Reading a designed minibinder against a Uri superfamily endonuclease

The target is a Uri superfamily endonuclease from Alphaproteobacteria.

Target sequence: MSLPVGLRDCICGARWVSERTVAHLPDGPGSYVLLIRLPRRLPLDMPRLGNPVLSRGWYAYCGSAHGPGGIRARVSRHMRREKTLRWHVDRLTIAAGEVRAAAFADRGECDLVATLMQAGFTVPVSGFGSTDCRVCPAHLLRWPGQGATVVGSAVT

Starting binder sequence: MSTSDFTIDVEPAPGSPNTLVATVRDADGNLVAELGFRRPPKDHIDAETAGFWAFEAVVDADGTLIAPDEGEIVRREEAEAVARRWAERLARR

Both the structures and the effects on binding described here are computed, the effects coming from an interface score, and none of them has been measured in an experiment.

1. Q: Binder R38, on strand 3, packs on target R74 and W87, though its positive charge sits close to that of R74. What if a mutant carries R38F, with I66V in a loop and A91V in the helix, two positions without steady target contact?
A: The edits are predicted to be harmless but no gain, so the starting design stays the current lead. F38 escapes the like charge, yet it only grazes target R74 and loses W87. Elsewhere, binder D46 gains a salt bridge with target R91 while binder P41 leaves W87. These gains and losses may roughly cancel.

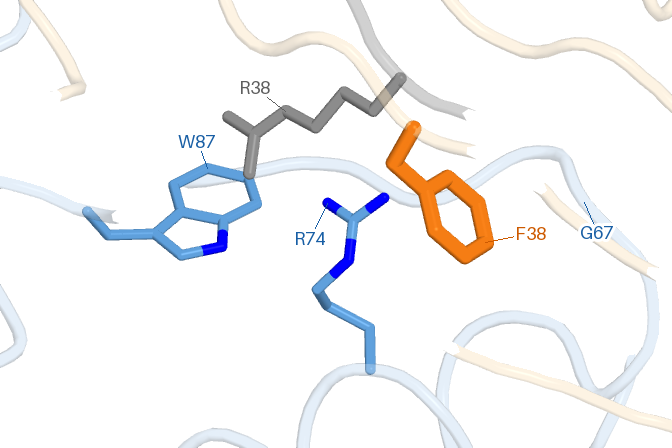
Close-up of R38F near target G67, R74 and W87, with the old side chain gray, the new one orange and the target's residues blue. Dashes in these pictures mark polar contacts in a single prediction; the text follows the consensus of the predictions, so the two can differ.

2. Q: Binder V59, on strand 4, packs on target P68. How does the interface respond to V59P, combined with I73F in a loop that lightly touches target R86?
A: The modelled interface deteriorates severely, and the current lead is kept. The model finds no dependable placement for this mutant, so its new contacts can't be read. Proline is a poor fit within a strand, which may contribute, but the two edits are not separated.

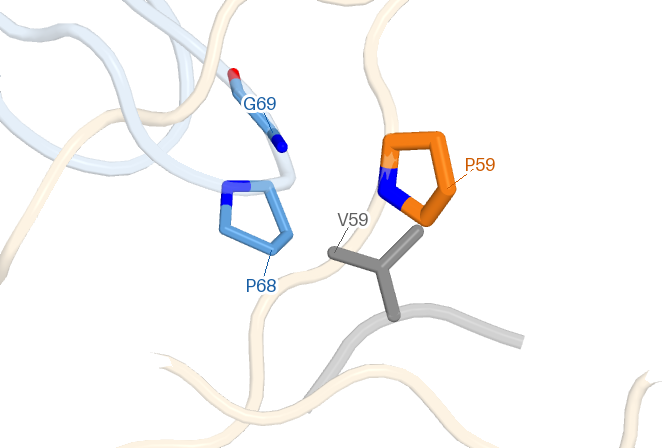
Close-up of V59P, laid onto the earlier design's pose, with target P68 and G69.

3. Q: Binder E56, also on strand 4, forms a salt bridge with target R74. Can the design accept E56S together with V59A and I45L, the last in a loop without steady target contact?
A: This mutant is far inferior by the score, and the current lead stands. Again no reliable pose emerges. Serine has no charge to offer R74, and alanine gives P68 less surface than valine; either could hurt, and the trial can't say which matters more.

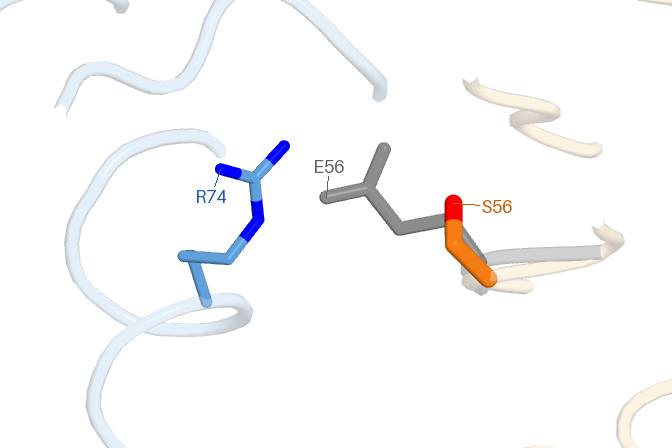
Close-up of E56S, laid onto the earlier design's pose, with target R74.

4. Q: Binder D69, in a loop, packs on target R77 and forms a salt bridge with it. What follows from D69Y, alongside V59M on strand 4 and T19L on strand 2, where T19 brushes target H66 and G67?
A: Predicted affinity is much lower, so the current lead is unchanged. The modelled complex has no trustworthy arrangement. Tyrosine can't replace aspartate's negative charge beside R77, a plausible cost, but V59 changes here too and shares the suspicion.

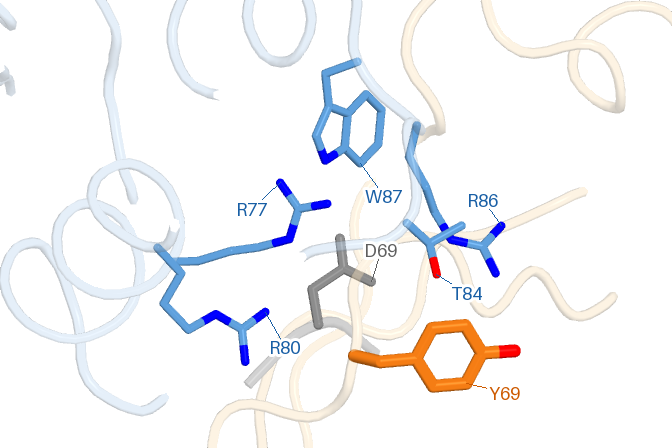
Close-up of D69Y, laid onto the earlier design's pose, with target R77, R80, T84, R86 and W87.

5. Q: Three neighbors on strand 3 change together: E34R, where E34 packs on target P68; R38F, where R38 lies near R74 and W87; and P40I, where P40 skims W87. Does the strand benefit?
A: The modelled interface improves, and this mutant becomes the current lead. F38 now packs on target R86 and W87, R34 keeps the contact with P68, and I40 lightly meets R86. Binder A13 also reaches H66, and I45 reaches R91. An aromatic ring lying against W87 probably suits this patch, but R38F made no difference in the first mutant, so the credit belongs to the set.

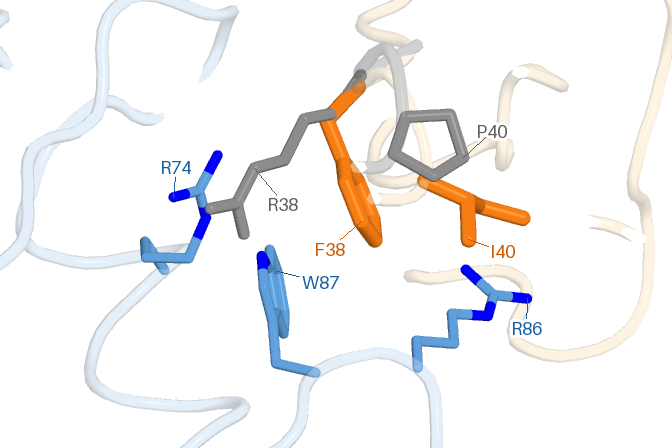
Close-up of R38F and P40I with target R74, R86 and W87.

6. Q: In the current lead, F38 packs on target R86 and W87, the H44 side chain hydrogen-bonds to the backbone of L85, and D69 only grazes R86. What do F38Y, H44F and D69W do?
A: Predicted affinity barely moves, and the current lead remains. Y38 keeps W87 but drops R86. F44 gives up the hydrogen bond and packs on L85, R86 and W87, while W69 spreads over A73, R77 and R80. Added aromatic contact may simply offset the polar contact lost.

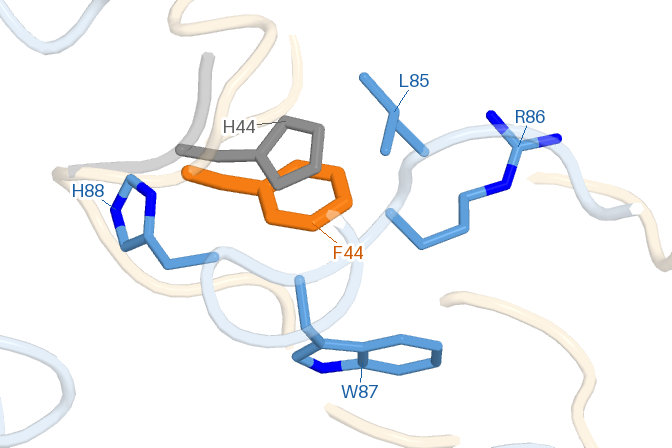
Close-up of H44F with target L85, R86, W87 and H88.

7. Q: Binder A13, in a loop, packs on target H66. Could a longer side chain do more there, in a mutant with A13R, A47S and F55H, the last two at positions without steady target contact?
A: It is predicted to bind far more weakly, so the edits are not carried forward. Yet R13 still packs on H66 and adds a side-chain hydrogen bond to its backbone. The listed contacts do not explain the drop.

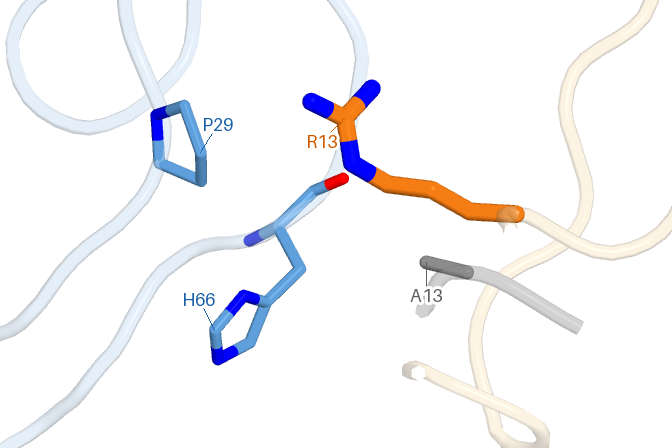
Close-up of A13R with target P29 and H66.

8. Q: Binder G36, on strand 3, just touches target P68, and binder P68, in a loop, just touches target R80. Do G36E and P68N strengthen these edges?
A: By the score this mutant is inferior, and the current lead holds. That is surprising, because E36 packs on target G67 and P68 and forms a salt bridge with R74, while N68 gains hydrogen bonds to A73 and R80. The one listed loss is F38's packing on R86. New polar contacts evidently don't guarantee a better prediction, and the contacts leave the reason open.

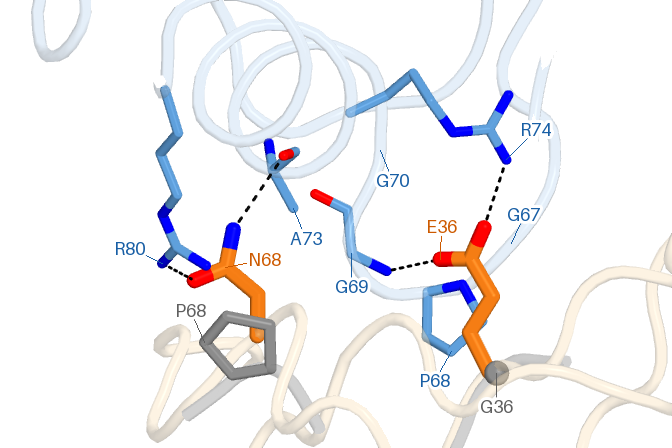
Close-up of G36E and P68N with target G67, P68, G69, G70, A73, R74 and R80.

9. Q: What if binder E56, which holds target R74 through packing and a salt bridge, becomes leucine? The mutant combines E56L with T19I on strand 2 and E70D in a loop without steady target contact.
A: The edits are predicted to be very harmful, and the current lead stays. L56 still packs on R74, but the salt bridge is gone. Binder D43 also loses its hydrogen bond to H88, and I45 loses R91. An uncharged side chain facing arginine is a likely weakness, though not an isolated one.

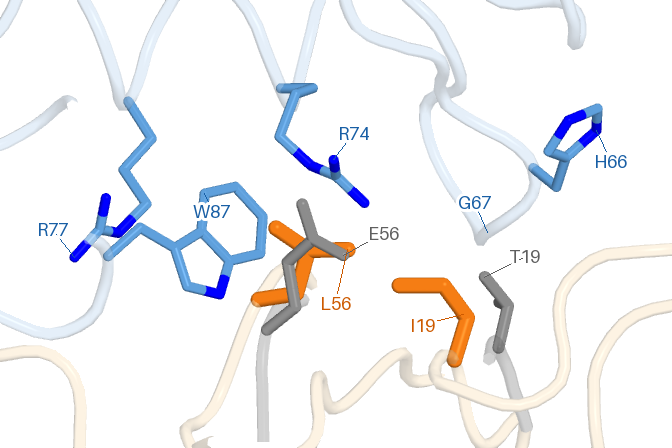
Close-up of E56L and T19I with target H66, G67, R74, R77 and W87.

10. Q: Do bulkier side chains fill the surface better? Here A13W faces target H66, V59F faces P68, and D69E sits near R86.
A: The modelled interface deteriorates badly, leaving the current lead in place. No credible pose remains to compare. Tryptophan and phenylalanine are much larger than the residues they replace, so crowding is possible, but it can't be assigned to one position.

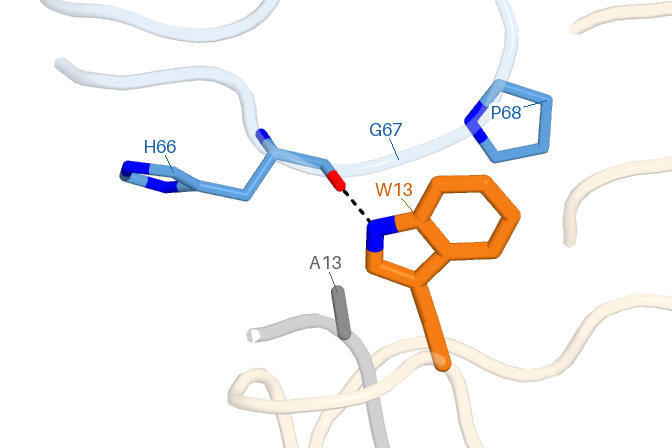
Close-up of A13W with target H66, G67 and P68.

11. Q: The loop around binder residues 68 to 70 lies near basic target residues. Does P68D add something useful, with E70D beside it and F55V on strand 4, away from the target?
A: The score hardly changes, so the current lead is retained. D68 forms a salt bridge with target R80, and the unedited D69 gains one with R86. Opposite charges fit here, but the added pairs bring no clear predicted advantage in this combination.

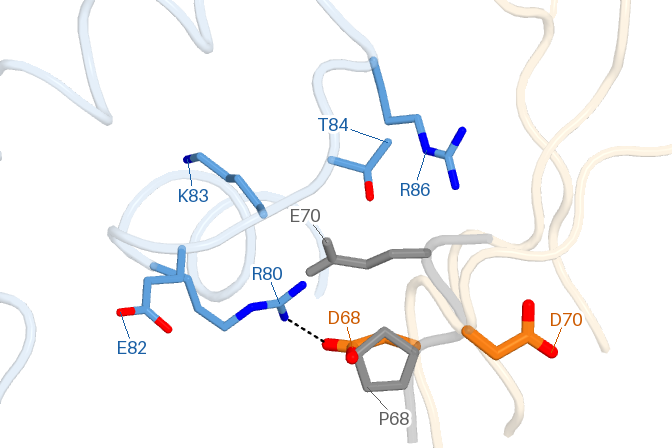
Close-up of P68D and E70D with target R80, E82, K83, T84 and R86.

12. Q: Binder N18, in a loop, hydrogen-bonds to target D132, while nearby A13 packs on H66. Can the pair become N18F and A13D?
A: The edits are predicted to be harmless, without displacing the current lead. F18 packs on D132 in place of the hydrogen bond, D13 stays against H66, and binder T19 now packs there too. The extra packing may make up for the lost polar contact.

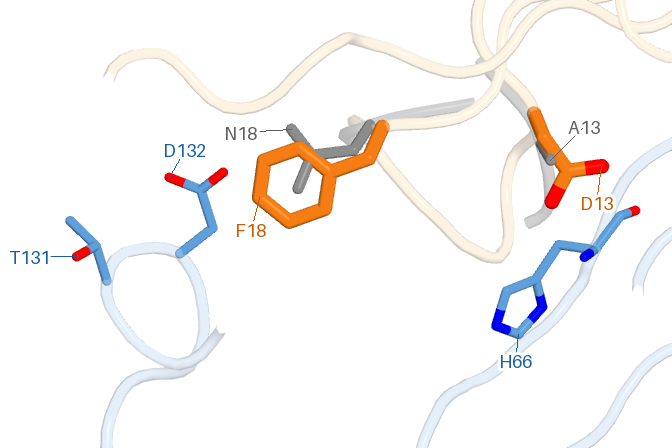
Close-up of N18F and A13D with target H66, T131 and D132.

13. Q: How much rests on F38, which packs on target R86 and W87, and on D43, which packs on and hydrogen-bonds to H88? This mutant has F38G and D43E, plus I45V, where I45 packs on R91.
A: It is predicted to bind more weakly, and the current lead is kept. G38 only skims W87, E43 loses its hydrogen bonds to H88, and V45 has no steady contact. Removing the aromatic side chain probably costs packing, but three contacts weaken at once.

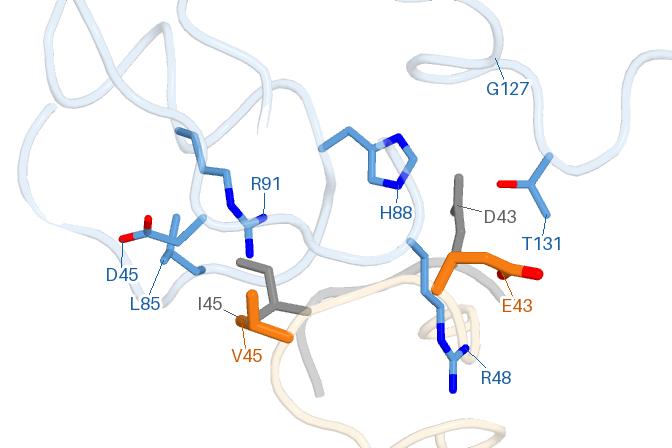
Close-up of D43E and I45V with target D45, R48, L85, H88, R91, G127 and T131.

14. Q: Binder S16, in a loop, packs on target H66, and F37, on strand 3, has no steady target contact. What do S16D and F37W change?
A: Predicted affinity is higher, and this mutant becomes the current lead. D16 stays packed on H66, and W37 still makes no steady contact. Elsewhere, F38 adds packing on R77 and P41 packs on W87. A negative charge may suit this largely basic surface, but the two edits are not tested apart.

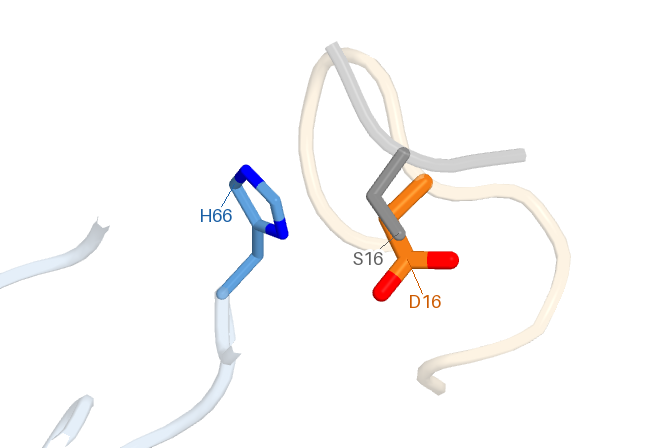
Close-up of S16D with target H66.

15. Q: Now L35A on strand 3, where L35 skims target P68, joins I45P, where I45 packs on L85 and R91, and P68D, at a loop position without steady contact in the current lead. Is trading bulk for a new polar contact worthwhile?
A: The modelled interface improves again, and this mutant takes over as the current lead. P45 merely touches R91, and binder L65 lets go of A73. In return, the backbone of D68 hydrogen-bonds to R80, P41 packs on H88, and D43 packs on R48. These new contacts may outweigh the losses, but no single edit earns the credit.

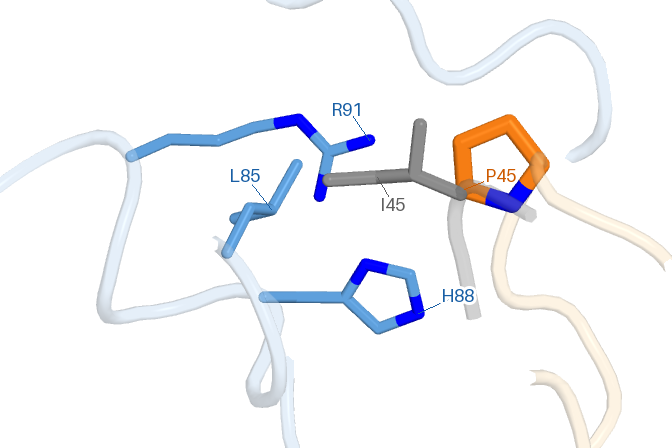
Close-up of I45P with target L85, H88 and R91.

This last mutant is the best design overall, and its predicted binding is far stronger than that of the starting design. Relative to the start it carries S16D, E34R, L35A, F37W, R38F, P40I, I45P and P68D.

Final binder sequence: MSTSDFTIDVEPAPGDPNTLVATVRDADGNLVARAGWFRIPKDHPDAETAGFWAFEAVVDADGTLIADDEGEIVRREEAEAVARRWAERLARR

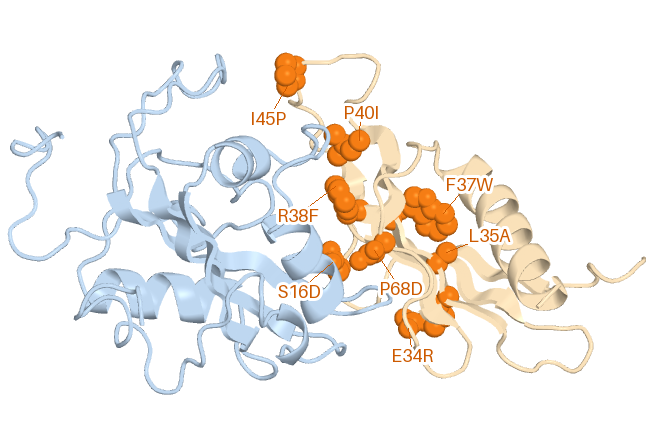
The whole final complex, with the target pale blue, the binder pale orange and the side chains that differ from the start shown as orange spheres.

Q: What does this target want from a binder?
A: The predictions favor a binder that meets its arginines with negative charge and its W87 with an aromatic ring. At position 56, keep glutamate for the salt bridge with target R74; both mutants that lose it do far worse, though always with other edits. At 59, keep valine against target P68: proline, alanine, methionine and phenylalanine all appear in mutants that fall sharply, again never alone.

At 38, phenylalanine is favored and tyrosine looks tolerable, while glycine appears in a weaker mutant. Keep D43 for H88. Around H66, aspartate at 16 belongs to an improving pair, and position 13 accepts alanine or aspartate; arginine and tryptophan there appear only in mutants that do much worse. Aspartate at 68 is harmless in one mutant and part of a gain in another.

Avoid judging an edit by its contact count alone: G36E and A13R both add contacts in mutants that are predicted to bind less well. Position 69 stays unsettled, because its tyrosine and glutamate versions were tried only alongside changes at V59.